# Design review: a nanobody against a DivIVA domain-containing protein

The target is a DivIVA domain-containing protein from a Candidatus Moranbacteria bacterium, possibly a single domain of it. The binder is a 113-residue nanobody.

Target sequence: MMTYDIDPNRSFEQNIFFEVKRRAHEQGVTDLNEYLDLVTEVIAEKLDDGVLTKHDDLTQLRSDLEHRFSELGDVTDEY

Starting nanobody: DVQLVESGGGLVQPGGSLRLSCAASESISSFNYVAWYRQGPGEQRELVAVIFSDGGIHYADSVKGRFTISRDNAKNMVYLLMSNLRPEDTAVYYCNRSRRGPWGQGTQVTVSS

Structure prediction before any mutation:
């Protein structure tokens, strides 16, 4: 059985990026500004859920996720 | 328990400006973020701008360069300064600290010639 569970001890960046990538695929998102809208929405959801808190480095997280925009077209969930 | 009350909406001509206010019943310094949303007639509510607890800001592409979000922790206020308004900015505007609600009544902004 292939497990695709995101380990809670992985960085929040990786967990959020996978969620954003999935939504971008479903919505046909291809440009940076739309991608950053999704990043912001997912971060807000994780804050609402308590997965992220105001004590996390949100500025670094947003910057790291912005730099990963180029990966939307590179790697897919093909197996 | 925490109430966020929107105000400052009105009727304005294209190219005009308005400042919306979001008044909190509790200290906003404890919130993870405060965001402005808007909902046009028959549309889904959409994110407009977010200010995070660390001061980071994000704007939706449709308003970037025209709108400015800010906060005043001492007054428990968050503001949205809207400039160069367009008819497509017509909506009820909401502020909230959570996408899940509860939502306030909002404040109507109408941009019409």
């Amino acid at each position: 059985m292939m497990t695709y569970d995101i380990d809670p001890n992985r960085s929040f960046e990786q967990n959020i990026f996978f969620e954003v990538k999935r939504r971008a695929h479903e919505q046909g998102v291809t440009d940076l500004n739309e991608y950053l809208d999704l990043v912001t929405e997912v971060i807000a959801e994780k804050l609402d859920d308590g997965v992220l808190t105001k004590h996390d480095d949100l500025t670094q997280l947003r910057s790291d996720l912005e730099h990963r925009f180029s990966e939307l077209g590179d790697v897919t969930d093909e197996y | 328990d925490v109430q966020l009350v929107e105000s400052g909406g009105g009727l304005v001509q294209p190219g005009g400006s308005l400042r919306l206010s979001c008044a909190a019943s509790e200290s906003i310094s404890s919130f993870n973020y405060v965001a402005w949303y808007r909902q046009g007639p028959g549309e889904q509510r959409e994110l407009v701008a977010v200010i995070f607890s660390d001061g980071g800001i994000h704007y939706a592409d449709s308003v970037k360069g025209r709108f400015t979000i800010s906060r005043d922790n001492a007054k428990n206020m968050v503001y949205l300064l809207m400039s160069n308004l367009r008819p497509e900015d017509t909506a009820v505007y909401y502020c909230n600290r959570s996408r899940r609600g509860p939502w306030g009544q909002g404040t109507q902004v109408t941009v019409s010639s």

The site centers on an acidic target helix running from N33 to D49, where T40, I43, A44 and L47 offer uncharged surface. Beside it lie a loop carrying K54 and a helix carrying L58, T59 and R62. Numbering is sequential along each chain and follows no antibody scheme.

All structures here are predicted, and every judgment of binding is computed from them rather than measured. In each round, a script makes changes to the running best nanobody.

## The CDR loops along the acidic helix

Round 1 makes V50M/S53F in CDR2, where V50 rests on target T40 and S53 only grazes target K54 and L58. Once this variant is adopted, the binder is predicted to bind more tightly, and it becomes the running best. M50 reaches target A44 as well as T40, while F53 lies against target K54 and L58. Hydrogen bonding to K54 passes from binder N32 to the backbone of S29 and S30. Both larger side chains plausibly fill spare room, though neither is tested alone.

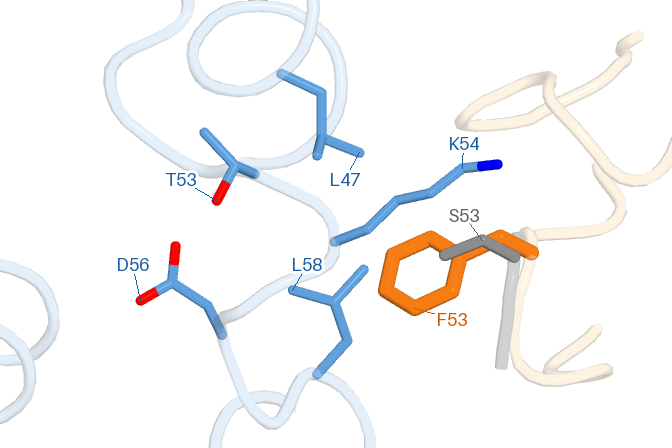
S53F near target L47, K54 and L58, with the old side chain gray, the new one orange and target residues blue. Each close-up shows one of several predicted models, with close polar atoms joined by dashes; the text goes by what most predictions agree on, which may be fewer bonds.

Round 2 tries N32E/H58N/R99I, one change per CDR. N32 touches target L47, and H58 sits against target L36 while hydrogen-bonding to D37 and T40. R99 covers target A44, forms a salt bridge with E45 and bonds to D48 through its backbone. Predicted affinity afterward stands far below that of the running best. E32 adds contact with target K54, but N58 keeps only its packing against T40, and I99 only the backbone bond. Lost histidine contacts, or a more negative binder facing an acidic target, could be responsible.

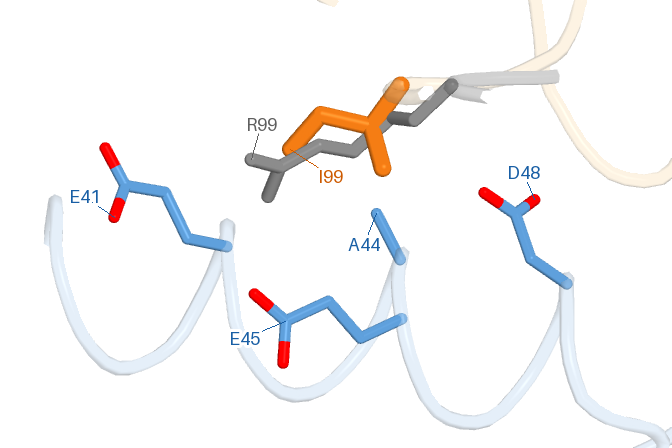
R99I beside target E41, A44, E45 and D48.

Round 3 tries the same CDR3 change in F31L/R99I. F31, in CDR1, only brushes target K54. Swapping in this pair is expected to make a stronger binder, and both changes carry forward. L31 stays peripheral, while I99 now lies across target E41, A44 and E45. Binder Y37 and S98 gain hydrogen bonds to target E41 and D48 respectively, and binder R100 meets E45. Better seating along the helix seems to outweigh the lost salt bridge, which points to N32E or H58N as the trouble in round 2.

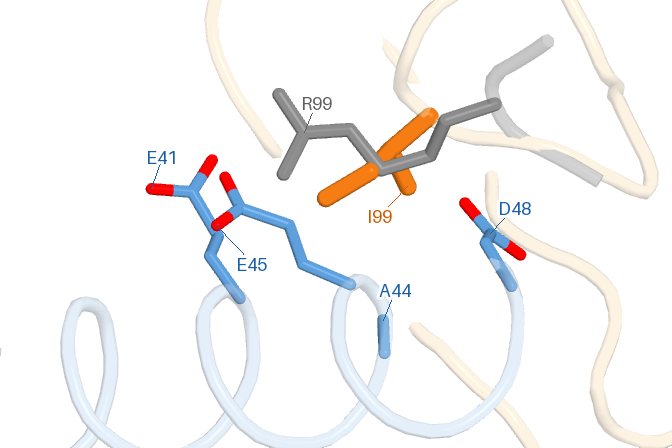
R99I against target helix residues E41, A44, E45 and D48.

Round 4 makes M50V/I99P/R100N. M50 and I99 both contact target A44 and its neighbors, and R100 touches target E45 and pairs with D49. Modeling suggests that the binder loses much of its affinity. V50 no longer reaches A44, P99 merely skims target D48, N100 has no stable partner, and the bond from binder Y37 to E41 disappears. The likely cause is the combined loss of packing and charge pairing along the helix.

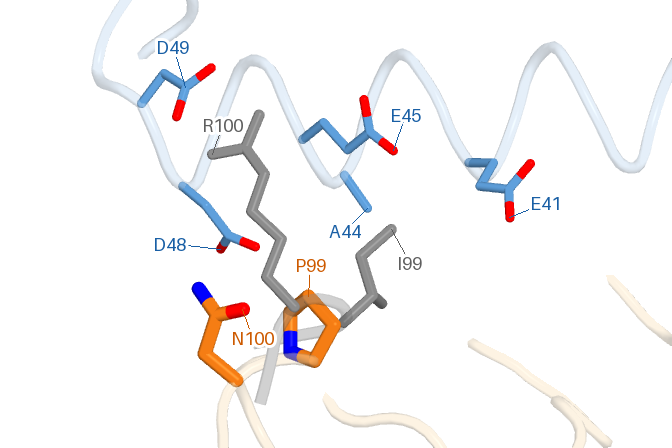
I99P/R100N with target E41, A44, E45, D48 and D49.

## CDR2 beside target R62

Round 5 introduces G56W/H58N. G56 hardly meets target R62, while H58 contacts target L36 and T40 and hydrogen-bonds to D37. With this variant adopted, the binder is predicted to bind far more loosely. W56 reaches target T40 and R62, and N58 keeps the D37 bond but leaves L36. Binder M50 slips off T40, and binder Y37 and K64 lose hydrogen bonds. H58N has now appeared in two large losses, suggesting that the ring matters, though tryptophan's bulk may also shift the fit.

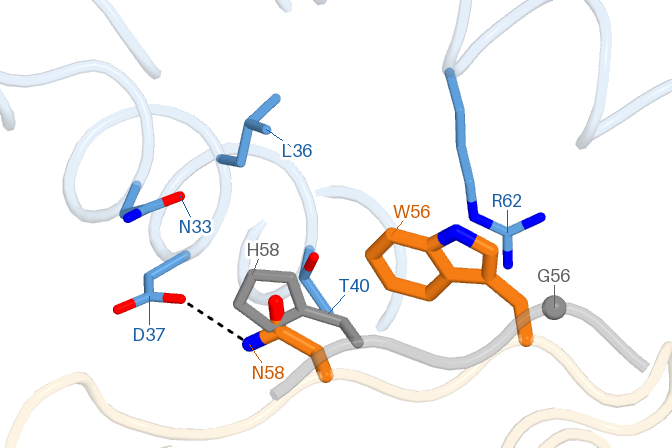
G56W/H58N among target L36, D37, T40 and R62.

Round 6 tests S30T/G56K, changing the same glycine and a CDR1 serine whose backbone bonds to target K54. Computed affinity stands below that of the running best. T30 preserves that bond and K56 contacts target R62, but binder Y37, M50 and F52 lose their respective contacts with target E41, T40 and I43. Placing lysine against arginine may be unfavorable enough to disturb the neighboring packing.

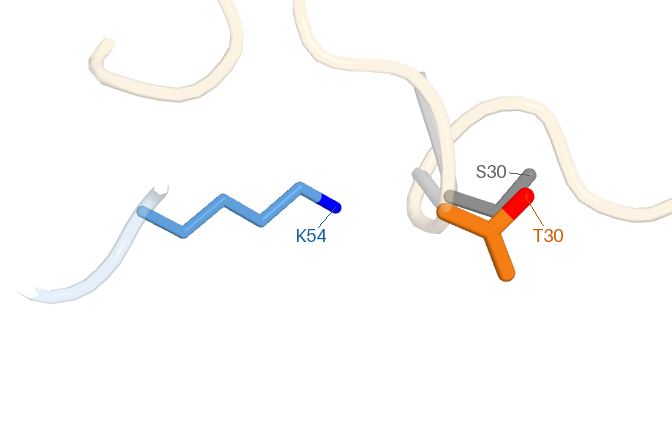
S30T next to target K54.

## Around target L47, D48 and the K54 loop

Round 7 makes N32K/Y33M in CDR1. Both original residues touch target L47, and Y33 also covers A44 and hydrogen-bonds to D48. Swapping in the pair leaves a far weaker predicted binder. The complex cannot be modeled reliably, so the new contacts are unknown. Removing the tyrosine's ring and hydroxyl may contribute, as may the lysine next door.

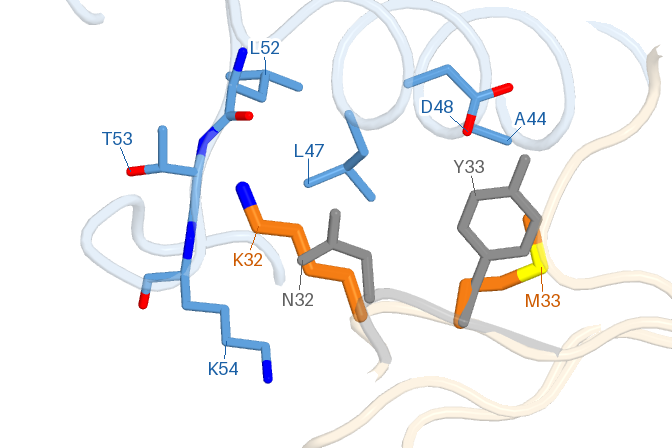
N32K/Y33M laid onto the earlier design's pose, near target A44, L47, D48 and K54.

Round 8 tries S29P/N32T. The backbone of S29 bonds to target K54, and N32 leans on target L47. Modeling suggests a large loss of affinity. T32 still touches L47, but P29 has no lasting contact. Proline lacks an amide hydrogen and restricts the backbone, so it may spoil the shape CDR1 presents to the target loop, although a cost from threonine cannot be excluded.

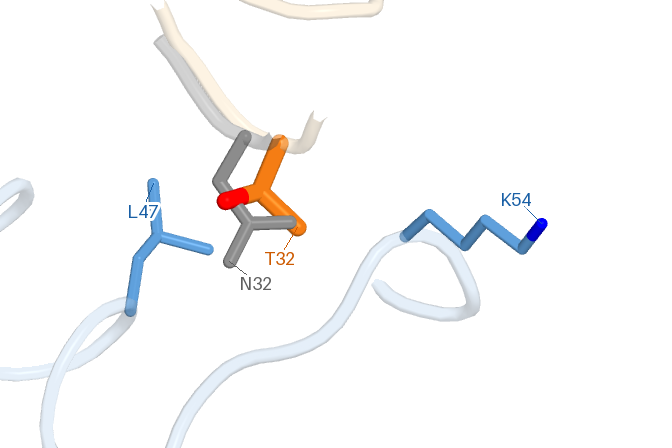
N32T with target L47 and K54.

Round 9 combines Y33I/G56Y, replacing the tyrosine on target A44, L47 and D48 and the glycine near target R62. Once these changes are made, the binder is predicted to bind about as before, and the running best stays. I33 retains only A44, and the bonds from binder S29 and S30 to K54 disappear. In exchange, Y56 rests on R62, binder N32 and F53 gain contacts with target L47, and binder R100 pairs with target D48. Y33 thus appears replaceable when other contacts compensate.

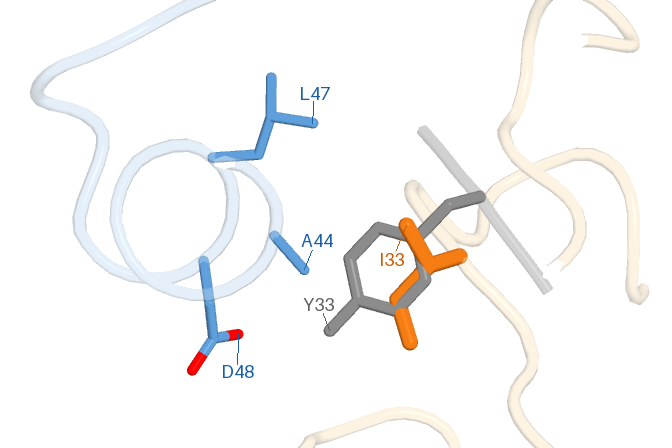
Y33I facing target A44, L47 and D48.

Round 10 makes S30I/D54V/S98N. S30 bonds to target K54 and S98 to target D48, while binder D54 hydrogen-bonds to target T59 and forms a salt bridge with R62. Predicted affinity falls far below that of the running best. I30 disengages, V54 trades its polar partners for contact with K54, and N98 touches D48 without bonding. Binder S29 and F53 also release K54, so a loosened hold on the target loop is a plausible cause.

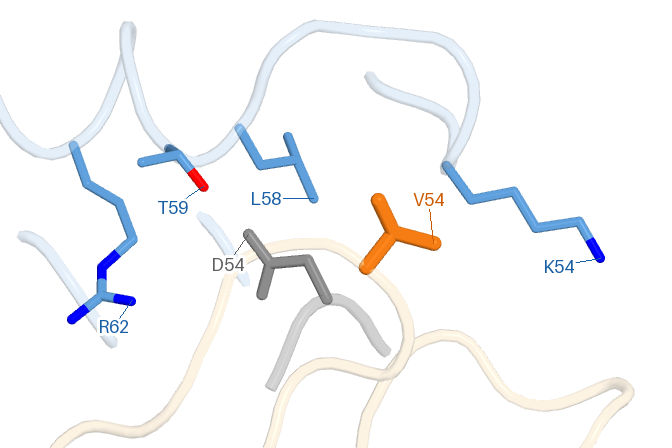
D54V among target K54, L58, T59 and R62.

Round 11 tests S30W/Y33N, at the serine that bonds to target K54 and the tyrosine spanning target A44, L47 and D48. Swapping these in is expected to leave a much weaker binder. No dependable binding arrangement emerges, so contacts cannot explain the result. Asparagine may be too small and polar for this patch, or tryptophan too bulky beside the loop.

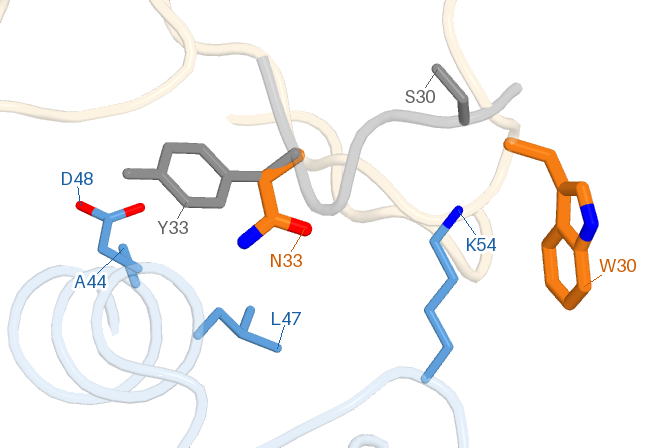
S30W/Y33N overlaid on the earlier design's pose, with target A44, L47, D48 and K54.

Round 12 introduces F53Y/Y59L/S98D. F53 lies on target K54 and L58, Y59 grazes target D37, and S98 bonds to target D48. Modeling suggests that the binder roughly retains its affinity, and the changes are not kept. Y53 preserves the ring's packing and adds a hydrogen bond to the backbone of target D56. L59 makes no stable contact, and D98 puts a negative charge near D48. The new bond and the repulsion may offset each other.

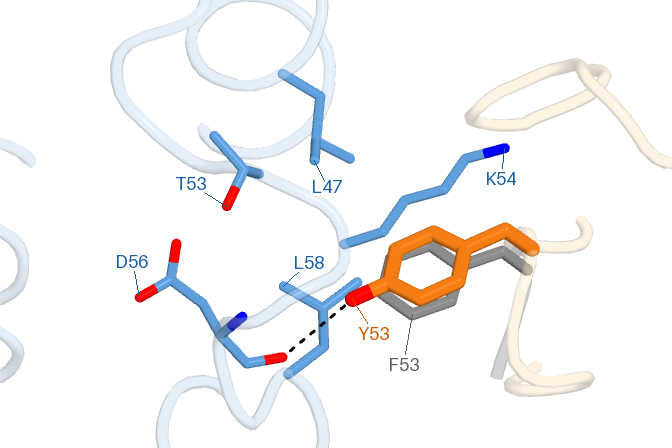
F53Y beside target K54, D56 and L58.

Round 13 makes Y33N/Y59Q/S98N. Y33 and S98 both hydrogen-bond to target D48, and Y59 is at the rim near target D37. With this variant in place, the binder is predicted to bind much more loosely. Its position on the target is too uncertain to assign contacts. Y33N and S98N each appeared in an earlier large loss, and disturbing both partners of D48 together is probably costly.

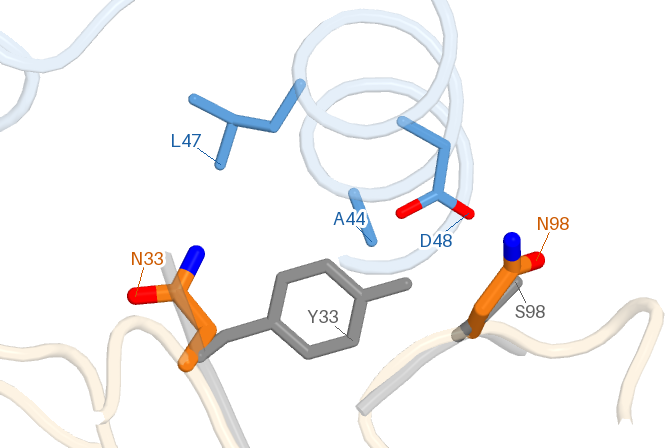
Y33N/S98N placed on the earlier design's pose, near target A44, L47 and D48.

Round 14 tries L31I/D54R/R100Y. L31 brushes target K54, while binder D54 and R100 form salt bridges with target R62 and D49 respectively. Computed affinity stands far below that of the running best. There is no trustworthy model of this complex. On chemical grounds, R54 could repel R62, and tyrosine cannot supply the charge that complements D49.

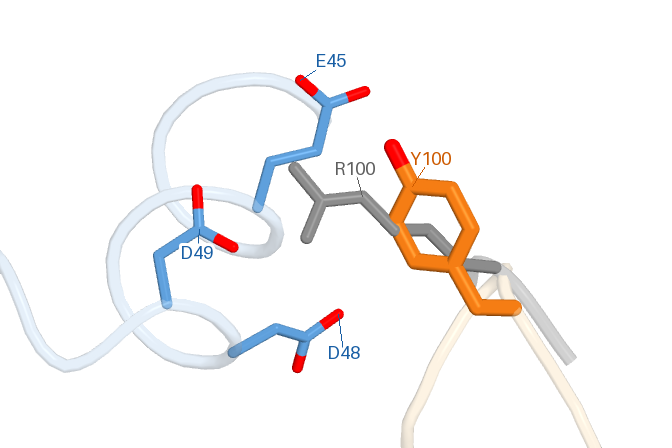
R100Y laid onto the earlier design's pose, beside target E45, D48 and D49.

## The surface from target T40 to L58 and R62

Round 15 makes Y33L/F52M/S98R. F52, in CDR2, sits on target T40, I43 and L47, while Y33 and S98 bond to target D48. Swapping in all three leaves a far weaker predicted binder. No reliable placement is found, so the cause is uncertain. Flexible aliphatic side chains may fail to reproduce the broad surfaces of the aromatic rings, and arginine may crowd the serine's position.

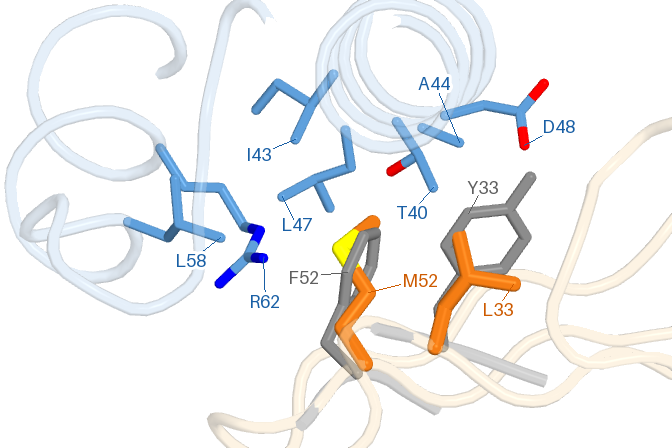
Y33L/F52M with target T40, I43, A44, L47 and D48.

Round 16 tests F52P/I99T, changing that phenylalanine and the isoleucine lying across target E41, A44 and E45. Modeling suggests that affinity drops sharply. P52 leaves the helix and only skims target L58. T99 keeps A44 and bonds to target D48, but binder Y37 and S98 lose their hydrogen bonds and R100 comes off E45. The new polar contacts apparently cannot replace the lost nonpolar packing, and proline may also distort CDR2.

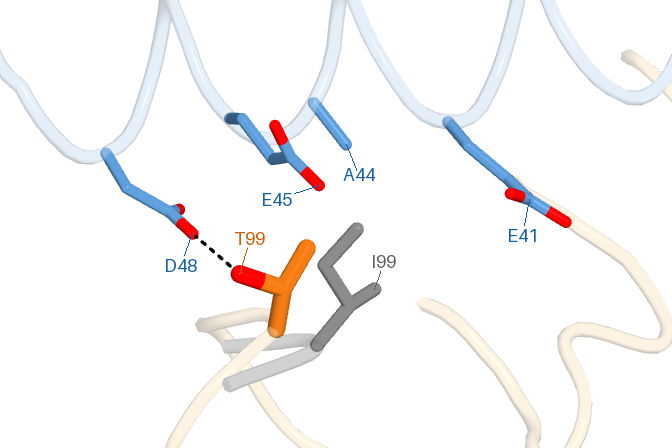
I99T near target E41, A44, E45 and D48.

Round 17 introduces G56L/I57D/Y59G in CDR2. G56 and Y59 make only glancing contact with target R62 and D37 respectively, and I57 has no regular partner. Once this variant is adopted, the binder is predicted to bind more tightly, making it the running best. L56 spreads over target L58, T59 and R62, the backbone of D57 bonds to R62, and binder F52 extends to L58. Binder D54 gives up its bonds to T59 and R62. Leucine's broader packing plausibly outweighs that loss, but the gain belongs to the three changes together.

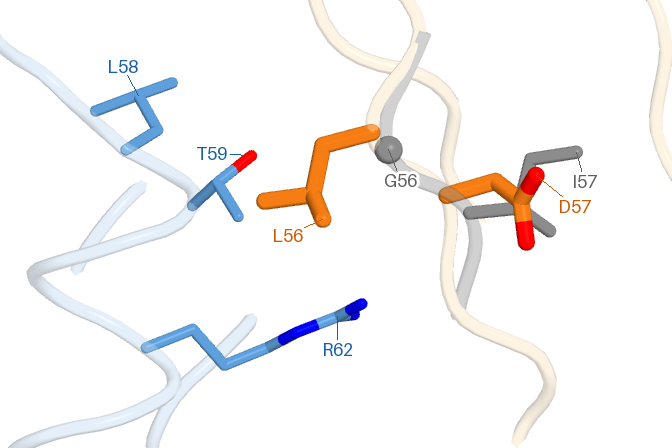
G56L/I57D beside target L58, T59 and R62.

Round 18 makes L31V/F53K/S98K. L31 is marginal at target K54, F53 covers target K54 and L58, and S98 bonds to target D48. Predicted affinity ends up far below that of the running best. V31 and K53 make no lasting contact, K98 hardly reaches D48, and binder S29, S30 and Y37 lose their hydrogen bonds. K53 probably suits the loop poorly, since it removes a ring and brings like charge toward K54. K98 forms no salt bridge despite the nearby acid.

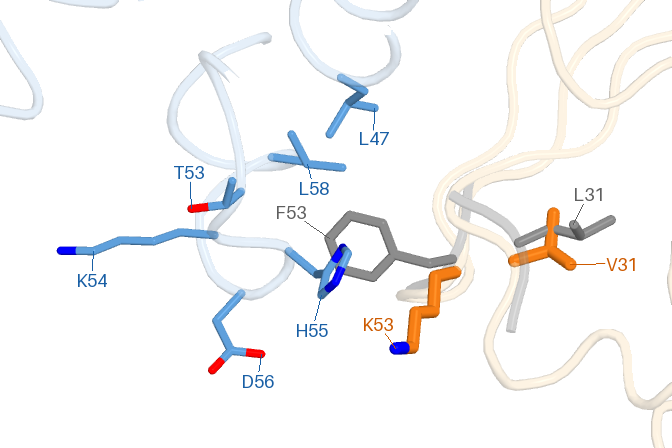
L31V/F53K near target L47, K54, D56 and L58.

Round 19 tries F52S/L56I. F52 contacts target T40, I43, L47 and L58, and L56 covers target L58, T59 and R62. Modeling suggests that the binder loses a great deal of affinity. S52 and I56 keep only faint contacts, and binder framework residues Y37 and L47 lose contacts with the acidic helix. Serine likely leaves a gap in the middle of the interface, and isoleucine's branching may fit less well than leucine's.

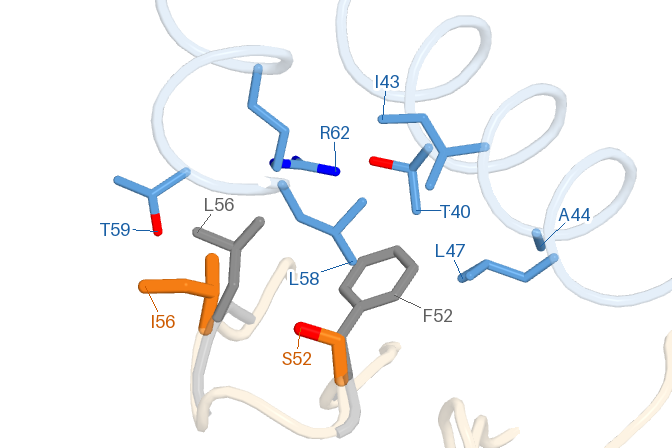
F52S/L56I among target T40, I43, L47, L58, T59 and R62.

## The whole interface

The best design overall comes from round 17. It carries F31L/V50M/S53F/G56L/I57D/Y59G/R99I and is predicted to bind far more strongly than the starting nanobody.

Final nanobody: DVQLVESGGGLVQPGGSLRLSCAASESISSLNYVAWYRQGPGEQRELVAMIFFDGLDHGADSVKGRFTISRDNAKNMVYLLMSNLRPEDTAVYYCNRSIRGPWGQGTQVTVSS

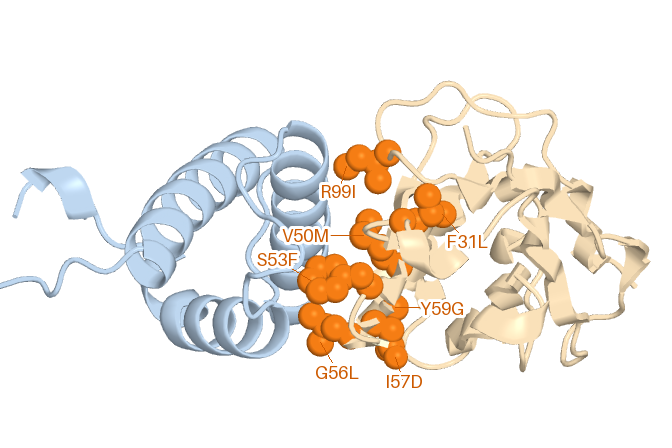
The final complex, with the target pale blue, the binder pale orange and side chains that differ from the start as orange spheres.

Although the site is acidic, the predictions mainly favor fuller nonpolar packing. Binder F52 occupies the center, on target T40, I43, L47 and L58, and every variant replacing it fares far worse. Around it, the favored binder residues are M50 and I99 along the acidic helix, an aromatic ring at 53 against target K54 and L58, and L56 against target L58, T59 and R62. Because changes always come in groups, these individual preferences are inferences.

The predictions also favor keeping the surrounding polar contacts: binder H58 with target D37, Y37 with target E41, Y33 and S98 with target D48, R100 with target D49, and the backbone of S29 and S30 with target K54. Binder position 59 appears permissive, and the salt bridges made by binder D54 and R99 can be given up when packing improves.

The changes to avoid in the binder are those that accompany predicted losses: removing the ring at 52, 53 or 58, placing proline at 29, 52 or 99, placing lysine at 53 or 56, putting a long basic side chain at 98, and replacing S30, N32, D54 or R100. Y33 is best retained too, since its only tolerated replacement, isoleucine, comes with new contacts elsewhere.